# Side-chain swaps in a minibinder against an HxlR-type protein

The target is a bacterial HTH hxlR-type domain-containing protein.

Target sequence: MMNYLARRNLVHNCPLTATWAAIGGKWKMTIIYWLAETPRHFAALRRKLNDVSDGISEKVLTQQLSELVADGIITRRSTGAIPAPVVYSLSEYGNSVLPMLEAVKVWGARHLERTRAASGNAQGEMSCMAVRSLEDGLIIQR

Starting binder sequence: SLSRKQKLFFKQLLASGNFSPDMAEKLKKDYRDFDSAQDKAINKGDFSEKEVKKIQREEFRKFLPKVERRIKKWRKENQ

Folding the sequences together gives this model.
Amino acid sequence: MMNYLARRNLVHNCPLTATWAAIGGKWKMTIIYWLAETPRHFAALRRKLNDVSDGISEKVLTQQLSELVADGIITRRSTGAIPAPVVYSLSEYGNSVLPMLEAVKVWGARHLERTRAASGNAQGEMSCMAVRSLEDGLIIQR
Amino acid sequence: SLSRKQKLFFKQLLASGNFSPDMAEKLKKDYRDFDSAQDKAINKGDFSEKEVKKIQREEFRKFLPKVERRIKKWRKENQ
Repeated sequence: MMNYLARRNLVHNCPLTATWAAIGGKWKMTIIYWLAETPRHFAALRRKLNDVSDGISEKVLTQQLSELVADGIITRRSTGAIPAPVVYSLSEYGNSVLPMLEAVKVWGARHLERTRAASGNAQGEMSCMAVRSLEDGLIIQR
Repeated sequence: SLSRKQKLFFKQLLASGNFSPDMAEKLKKDYRDFDSAQDKAINKGDFSEKEVKKIQREEFRKFLPKVERRIKKWRKENQ
């Protein structure tokens, strides 16, 4: 007869919880997204992640990549040169995440639109930048 | 970050230029092409953060004259 602890463990073996454990959190889905586009060196991946957020530290990115490698979702490959440059790629198993990731993006886009409408913000995207005088046409920012 | 500064510059350019929707879309394509080229250049090697910043500055320096030429031509044609 199964004891009540074994029954509780069966309840906690949820596929949704397993999904979140493998690819959840702030960074892992976005990492998978950019590696699906092309294999990347560490700094190139970090740049893409920093484009959309306050940024990920090298330490945190190293840990996220190590966990994804350990779970078999991405691969880490040295190219054989000396010093050996390292490339991260989506594994064959990691490719199986992509249909779900696309569905998440679709739902997230709807949620962002709902949140914008609920706030009453008629400005849409970043219209907070007021029209500026083009005193000389184009100015190179430093 | 340099990426944020580049994006802010471009957003300000679009907001302040009174471009037609057609011209605004052409400028957005120029920016996407620049960002893609920058990404490819950064990903050509296992670069340090200092090297990545150097690549970003060089790619942006190439991008700006292209955009300036397009805007000047458009303004000439729409006077």

All structures and binding changes here are computed predictions, and none is a laboratory measurement.

## p.Leu8Ile + p.Asn43Ser + p.Glu68Lys

Asn43, in the binder's helix 2, hydrogen-bonds to the backbone of target Pro39 and His41 and rests against Arg40 and Ala44. Binder Leu8 and Glu68 make no lasting target contact. Can a shorter serine stand in for the asparagine?

Result: The candidate is expected to reduce affinity sharply and has no reliable binding pose. Serine may fall short of the target backbone, though the three swaps are not separated. The starting design remains the parent sequence, the best so far.

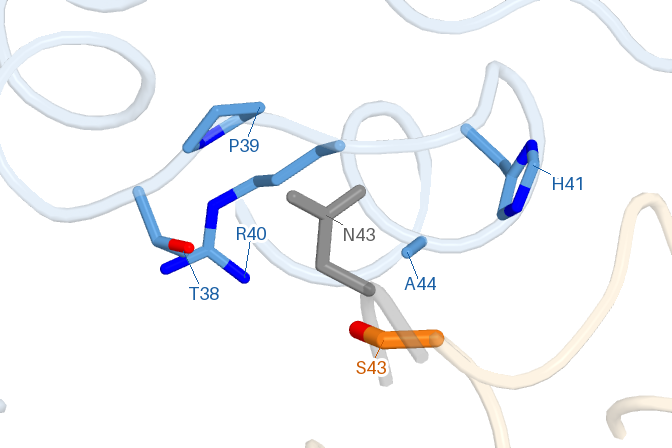
The p.Asn43Ser swap, old side chain gray and new orange, with target Pro39, Arg40, His41 and Ala44 in blue. The close-ups each come from a single predicted structure, whose polar contacts are dashed; only those that persist from model to model count as bonds in the text.

## p.Arg4Ala + p.Lys7Leu + p.Lys11Arg + p.Asn43Asp

In binder helix 1, Arg4 grazes target Ser53 and Asp54, Lys7 target Asp51, and Lys11 target Met126 and Met129. What if these change while the backbone-binding Asn43 becomes an acid of similar shape?

Result: The set is computed to be strongly unfavorable, with no dependable pose, and is dropped. Aspartate lacks asparagine's side-chain hydrogen-bond donor, so both reach and donation may matter here.

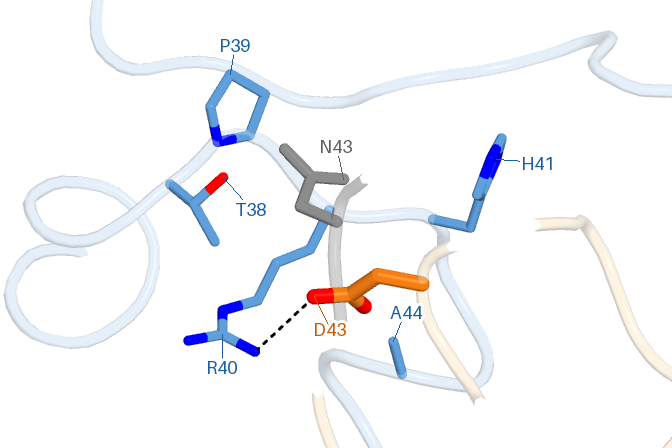
The p.Asn43Asp swap beside target Pro39, Arg40, His41 and Ala44.

## p.Ala15Lys + p.Ser16Pro + p.Asp35Ala

Binder Asp35, in helix 2, forms salt bridges with target Arg47 and Lys48, while binder Ala15 and Ser16 have no steady partners. Is the charge dispensable?

Result: Affinity is expected to fall steeply, and the parent sequence stays. The binder cannot be placed reliably, perhaps because the salt bridges are gone or because proline disrupts helix 1.

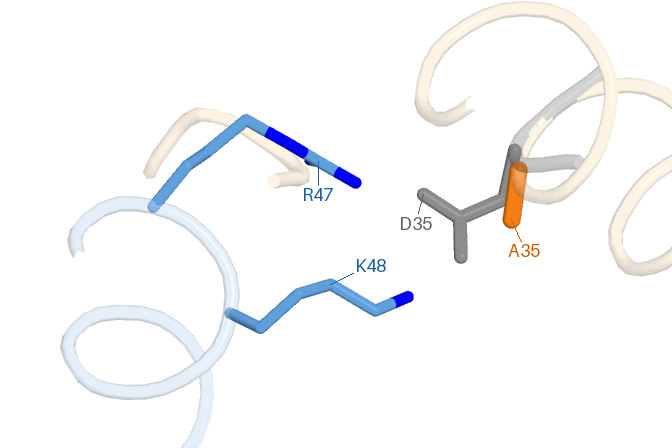
The p.Asp35Ala swap, overlaid on the earlier pose, with target Arg47 and Lys48.

## p.Ser3Ala + p.Gln38Glu

Binder Ser3, in helix 1, hydrogen-bonds to target Arg47 and Asp51, and binder Gln38 just reaches that arginine. What comes of removing a hydroxyl and adding an acid?

Result: Predicted affinity is about unchanged, and neither swap is kept. In a shifted pose, binder Ala3 only brushes target Asp51, while Glu38 forms a salt bridge to target Arg47. The gain and loss may cancel.

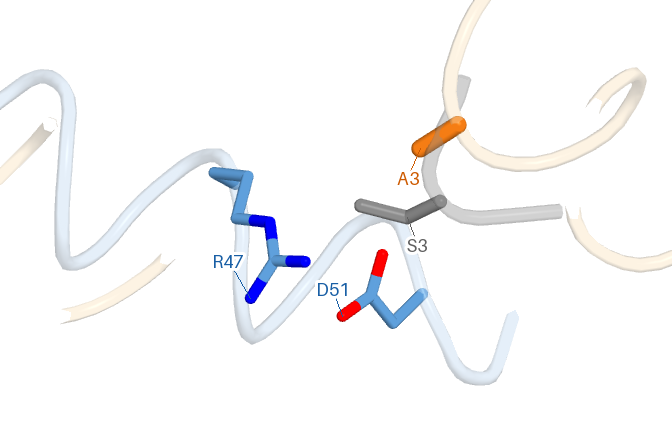
The p.Ser3Ala swap with target Arg47 and Asp51.

## p.Lys11Met + p.Glu68Val

Binder Lys11 lightly touches target Met126 and Met129, and binder Glu68, in helix 3, has no stable contact. Do hydrophobic replacements make a difference?

Result: The pair is computed to be neutral and is left behind. Neither new side chain engages the target steadily, although the pose shifts and binder Ala15 settles against target Met126.

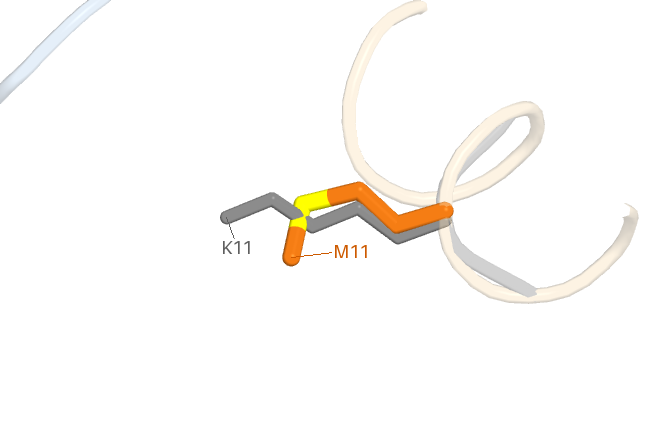
The p.Lys11Met swap, with the old binder overlaid on the new pose and no target residue near enough to draw.

## p.Ser3Asn + p.Gly17Ile + p.Asp39Trp

Binder Asp39, in helix 2, pairs with target Arg40 and Arg47, touches Lys48 and lies near the like-charged Glu37. Binder Ser3 bonds to target Arg47 and Asp51, while Gly17 has no regular partner. How does a large aromatic fare in place of the acid?

Result: This candidate is computed to be highly unfavorable and is discarded. No trustworthy pose emerges, plausibly because tryptophan brings bulk and no complementary charge to a basic patch.

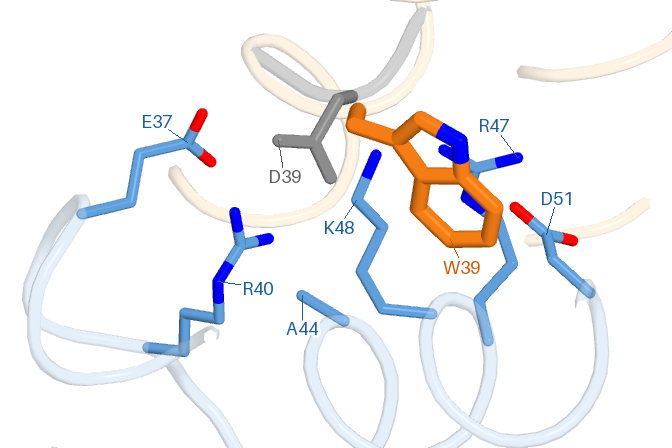
The p.Asp39Trp swap, overlaid on the earlier pose, with target Glu37, Arg40, Arg47 and Lys48.

## p.Arg4Tyr + p.Lys28Val + p.Ser36Arg

Binder Arg4 skims target Ser53 and Asp54, while Lys28 and Ser36, in binder helix 2, lack steady contacts. What happens when these peripheral positions change?

Result: The swaps are expected to enhance affinity, and all three enter the parent sequence. Binder Tyr4 lies against target Asp51, Val52 and Ser53, Val28 meets target Ala130, and Arg36 grazes target Arg142. The pose shifts, adding hydrogen bonds from binder Ser1 and Lys7 to the backbone of target Asn50 and Leu134, respectively. Broader packing probably helps, but no single swap can be credited.

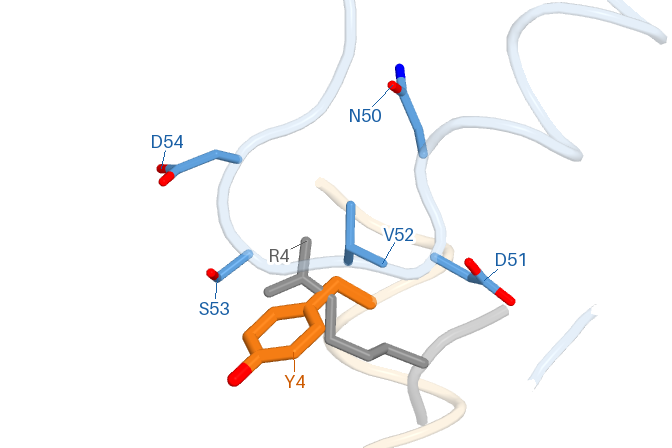
The p.Arg4Tyr swap with target Asp51, Val52, Ser53 and Asp54.

## p.Lys7Gln + p.Asp35Glu + p.Asp39Gly + p.Gly45Val

Binder Lys7 now pairs with target Asp51 and bonds to Leu134. Between them, binder Asp35 and Asp39 bridge to target Arg40, Arg47 and Lys48, while Gly45, in a binder loop, brushes target His41. Can this network be rearranged?

Result: A large loss of affinity is expected, with no credible pose, so the parent sequence stands. Removing the charges at binder positions 7 and 39 is a likely cause, and glycine may also loosen helix 2.

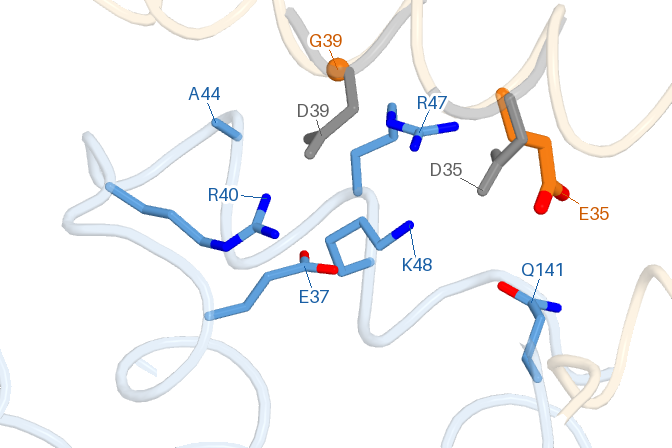
The p.Asp39Gly + p.Asp35Glu swaps, overlaid on the earlier pose, with target Arg40, Arg47 and Lys48.

## p.Ser3Ala + p.Ala15Glu + p.Glu49Ser

Binder Ser3 rests on target Asp51, and Ala15 just reaches target Val131. Glu49, in binder helix 3, pairs with target Arg46 but sits near the acidic Glu58. Does that position need its charge?

Result: The computed effect is neutral, and nothing is carried forward. Binder Ala3 still meets target Asp51, Glu15 leans on target Val131, and Ser49 hydrogen-bonds to target Glu58. That bond and reduced repulsion may offset the lost salt bridge.

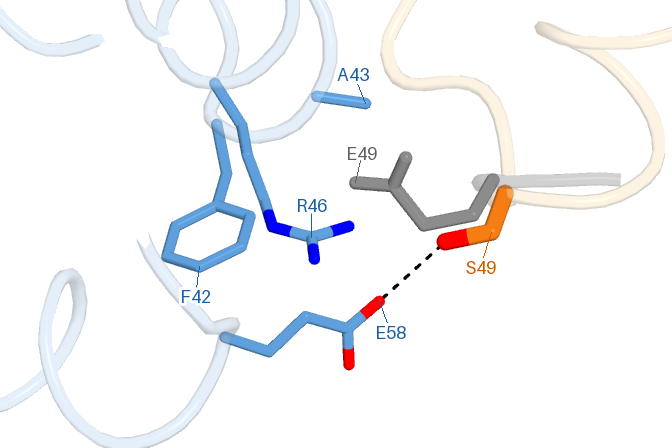
The p.Glu49Ser swap with target Arg46 and Glu58.

## p.Ser3His + p.Lys7Phe + p.Asp35Tyr + p.Gln56Lys

Binder Ser3 and Lys7 contact target Asp51, Asp35 bridges to target Arg47 and Lys48, and Gln56, in binder helix 3, lies against target Arg47. Do three rings and a lysine suit this surface?

Result: The combination is computed to be very unfavorable, yields no reliable pose and is rejected. It removes salt bridges from two helices and may put a positive charge beside target Arg47, either of which could be costly.

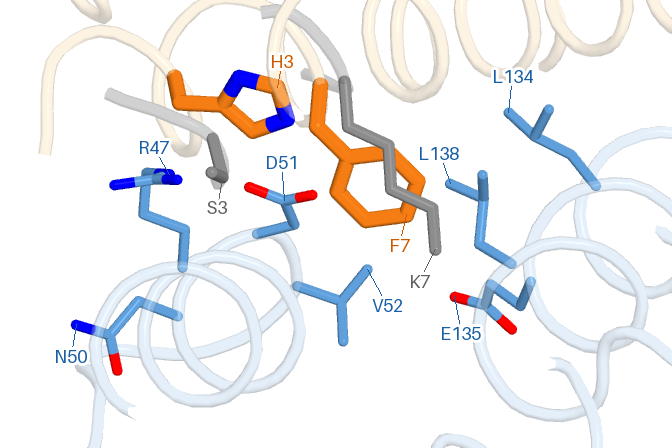
The p.Lys7Phe + p.Ser3His swaps with target Arg47, Asn50, Asp51 and Leu134.

## p.Ser3Pro + p.Leu14Ala + p.Val28Lys + p.Glu49Asp

Binder Leu14, in helix 1, covers target Ala130 and Val131, and binder Val28 shares that alanine. Ser3 touches target Asp51, and Glu49 pairs with target Arg46. What follows when all four change?

Result: The candidate is expected to reduce affinity greatly and is set aside. In a different pose, binder Ala14 loses contact, Lys28 pairs with target Glu125, Pro3 grazes target Arg132, and Asp49 keeps the bridge to target Arg46. Lost hydrophobic packing may outweigh the new charge pair.

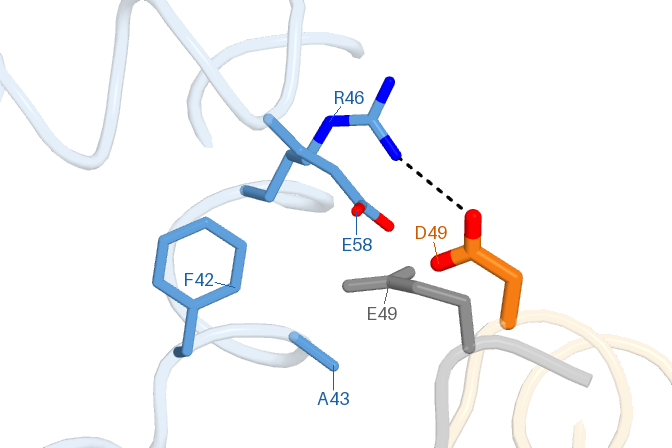
The p.Glu49Asp swap with target Arg46 and Glu58.

## p.Ser3His + p.Phe34Leu

Binder Ser3 sits against target Asp51, and Phe34, in binder helix 2, has no persistent target contact. How does histidine fare with the binder's charged residues left in place?

Result: The pair is computed to be favorable and joins the parent sequence. His3 hydrogen-bonds to the backbone of target Arg47 and nestles against Arg47, Asn50 and Asp51. Binder Gln38 gains a hydrogen bond to target Arg47 and Ile42 reaches target Ala43, while binder Asp46 and Glu49 lose some packing. Histidine's reach is a plausible explanation, though Leu34, still off the interface, could act indirectly.

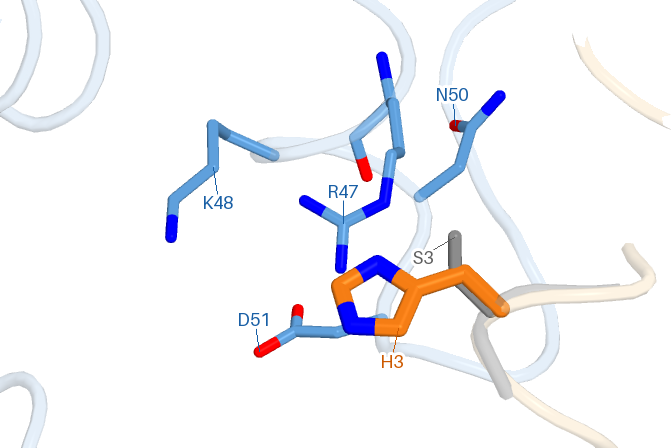
The p.Ser3His swap with target Arg47, Asn50 and Asp51.

## p.Lys11Leu + p.Ala24Gln + p.Glu58Lys

Binder Lys11 now lies on target Leu134 and pairs with Glu135. Binder Ala24 skims target Ala130, and the binder's own Glu58 has no steady contact. Can hydrophobic packing replace a salt bridge?

Result: Affinity is expected to stay about level, so the parent sequence is retained. Binder Leu11 meets target Val131 and Leu134, and Gln24 rests on target Ala130, perhaps compensating for the missing bridge.

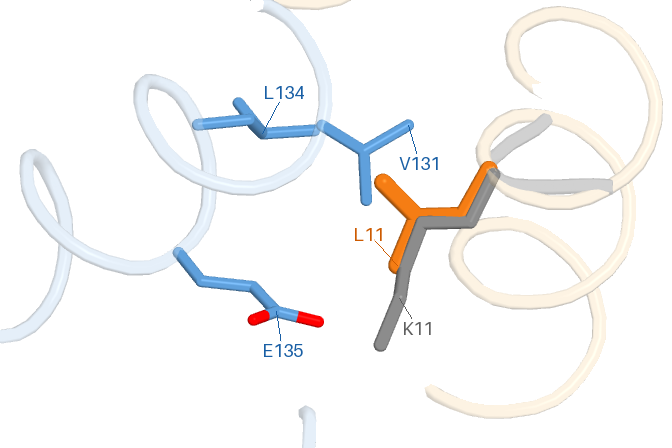
The p.Lys11Leu swap with target Val131, Leu134 and Glu135.

## p.Ala24Ser + p.Gln38His + p.Ile42Thr + p.Gly45Ile

In binder helix 2, Gln38 hydrogen-bonds to target Arg47, and Ile42 covers target Ala43, Ala44 and Arg47. Binder Ala24 and Gly45 lightly touch target Ala130 and His41, respectively. How does this region respond to new shapes?

Result: The swaps are computed to be strongly unfavorable and are not kept. No dependable pose is found. Threonine may cover the alanines poorly, and isoleucine may strain a loop that needs glycine's flexibility.

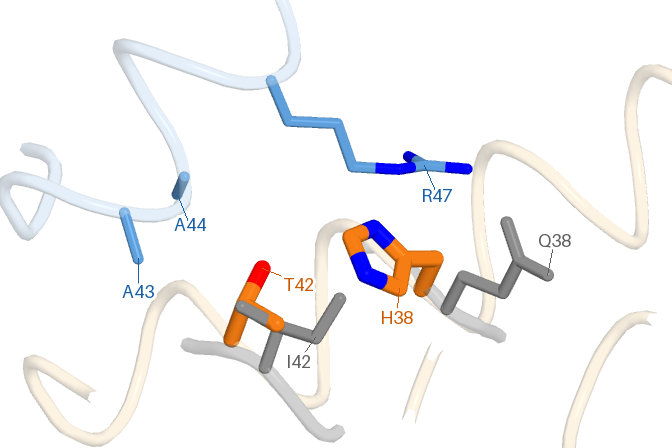
The p.Ile42Thr + p.Gln38His swaps with target Ala43, Ala44 and Arg47.

## p.Asp39Glu + p.Asp46Glu + p.Glu49Asn

Binder Asp39 pairs with target Arg40, and Glu49 with target Arg46. Asp46, in the binder's loop, touches target Pro85 and hydrogen-bonds to His41 and the Val86 backbone. What if two acids lengthen and the third turns neutral?

Result: This set is expected to reduce affinity markedly and is dropped. Binder Glu39 keeps its bridge, Glu46 loses only the bond to target His41, and Asn49 bonds to target Arg46 and Glu58. Binder Lys11 loses packing against target Glu135. These modest changes do not fully explain so large a drop.

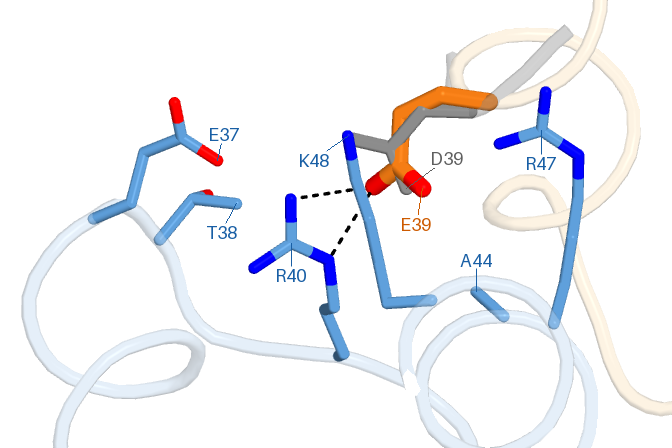
The p.Asp39Glu swap with target Glu37, Arg40 and Lys48.

## p.Glu49Asp + p.Val52Thr + p.Gln56Met + p.Arg69Lys

In binder helix 3, Glu49 bridges to target Arg46 near Glu58, Val52 grazes target Ala43, Gln56 rests on target Arg47, and Arg69 has no stable partner. Do such mild swaps register?

Result: They are expected to enhance affinity, and all four pass into the parent sequence. The new side chains keep the old contacts, and binder Lys11 gains packing against target Val131. Methionine may suit the aliphatic stem of target Arg47, but the contacts leave the gain largely unexplained.

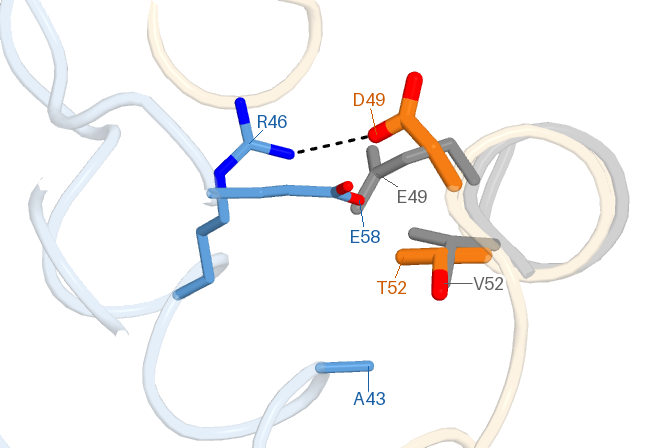
The p.Glu49Asp + p.Val52Thr swaps with target Ala43, Arg46 and Glu58.

## p.Ser1Gly + p.Gln38Lys + p.Asp46Asn

Binder Ser1 hydrogen-bonds to the backbone of target Asn50, Gln38 to target Arg47, and Asp46 to target His41 and Val86. Does a more positive binder suit these partners?

Result: The candidate is computed to be highly unfavorable, without a reliable pose, and the parent sequence holds. Lysine may repel target Arg47, and the other swaps may weaken hydrogen bonds.

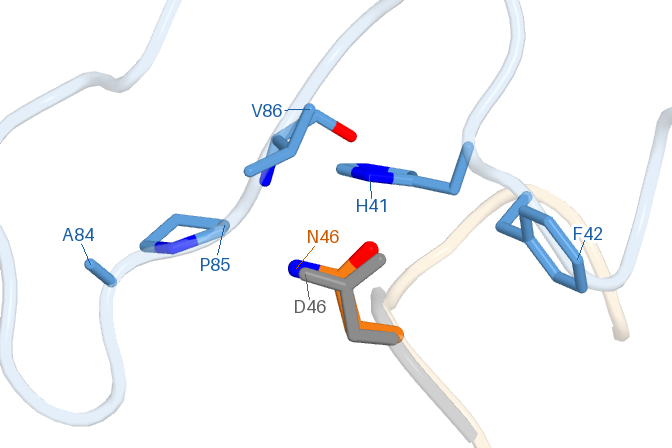
The p.Asp46Asn swap with target His41, Pro85 and Val86.

## The resulting design and what the target favors

The best design carries p.Ser3His + p.Arg4Tyr + p.Lys28Val + p.Phe34Leu + p.Ser36Arg + p.Glu49Asp + p.Val52Thr + p.Gln56Met + p.Arg69Lys. Its interface is modelled with confidence, and its predicted binding is far better than that of the starting design.

Final sequence: SLHYKQKLFFKQLLASGNFSPDMAEKLVKDYRDLDRAQDKAINKGDFSDKETKKIMREEFRKFLPKVEKRIKKWRKENQ

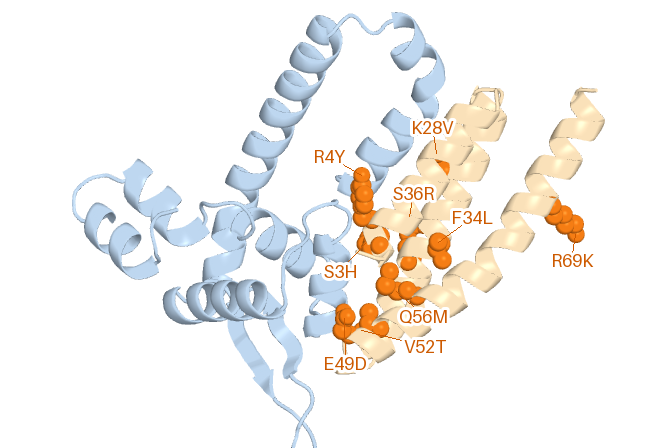
The final complex, target pale blue and binder pale orange, with side chains that differ from the start as orange spheres.

The predictions favor an acidic binder helix 2 facing target Arg40, Arg47 and Lys48. On the binder, Asp35 and Asp39 supply the charge, Gln38 a neutral hydrogen-bonding group, and Ile42 hydrophobic cover. Binder Asn43 and Asp46 bond to the target backbone, where side-chain length and chemistry appear to matter.

Around this core, the predictions favor rings at binder positions 3 and 4 against target Asn50 to Ser53, with Lys7 paired to target Asp51. Hydrophobic binder residues Phe10, Leu14 and Tyr31 cover the patch formed by target Ala130, Val131 and Leu134, and binder Met56 lies against target Arg47. Binder positions 11 and 49 look more tolerant, since each gives up a salt bridge in a candidate computed to be neutral.

The predictions disfavor candidates that remove or lengthen the core aspartates, replace binder Asn43, shrink binder Leu14 or Ile42, put proline in helix 1, or bring lysine near target Arg47. Each of these lessons rests on grouped swaps, and p.Ser3His and p.Glu49Asp show that a swap from an unfavorable group can still belong in the best design.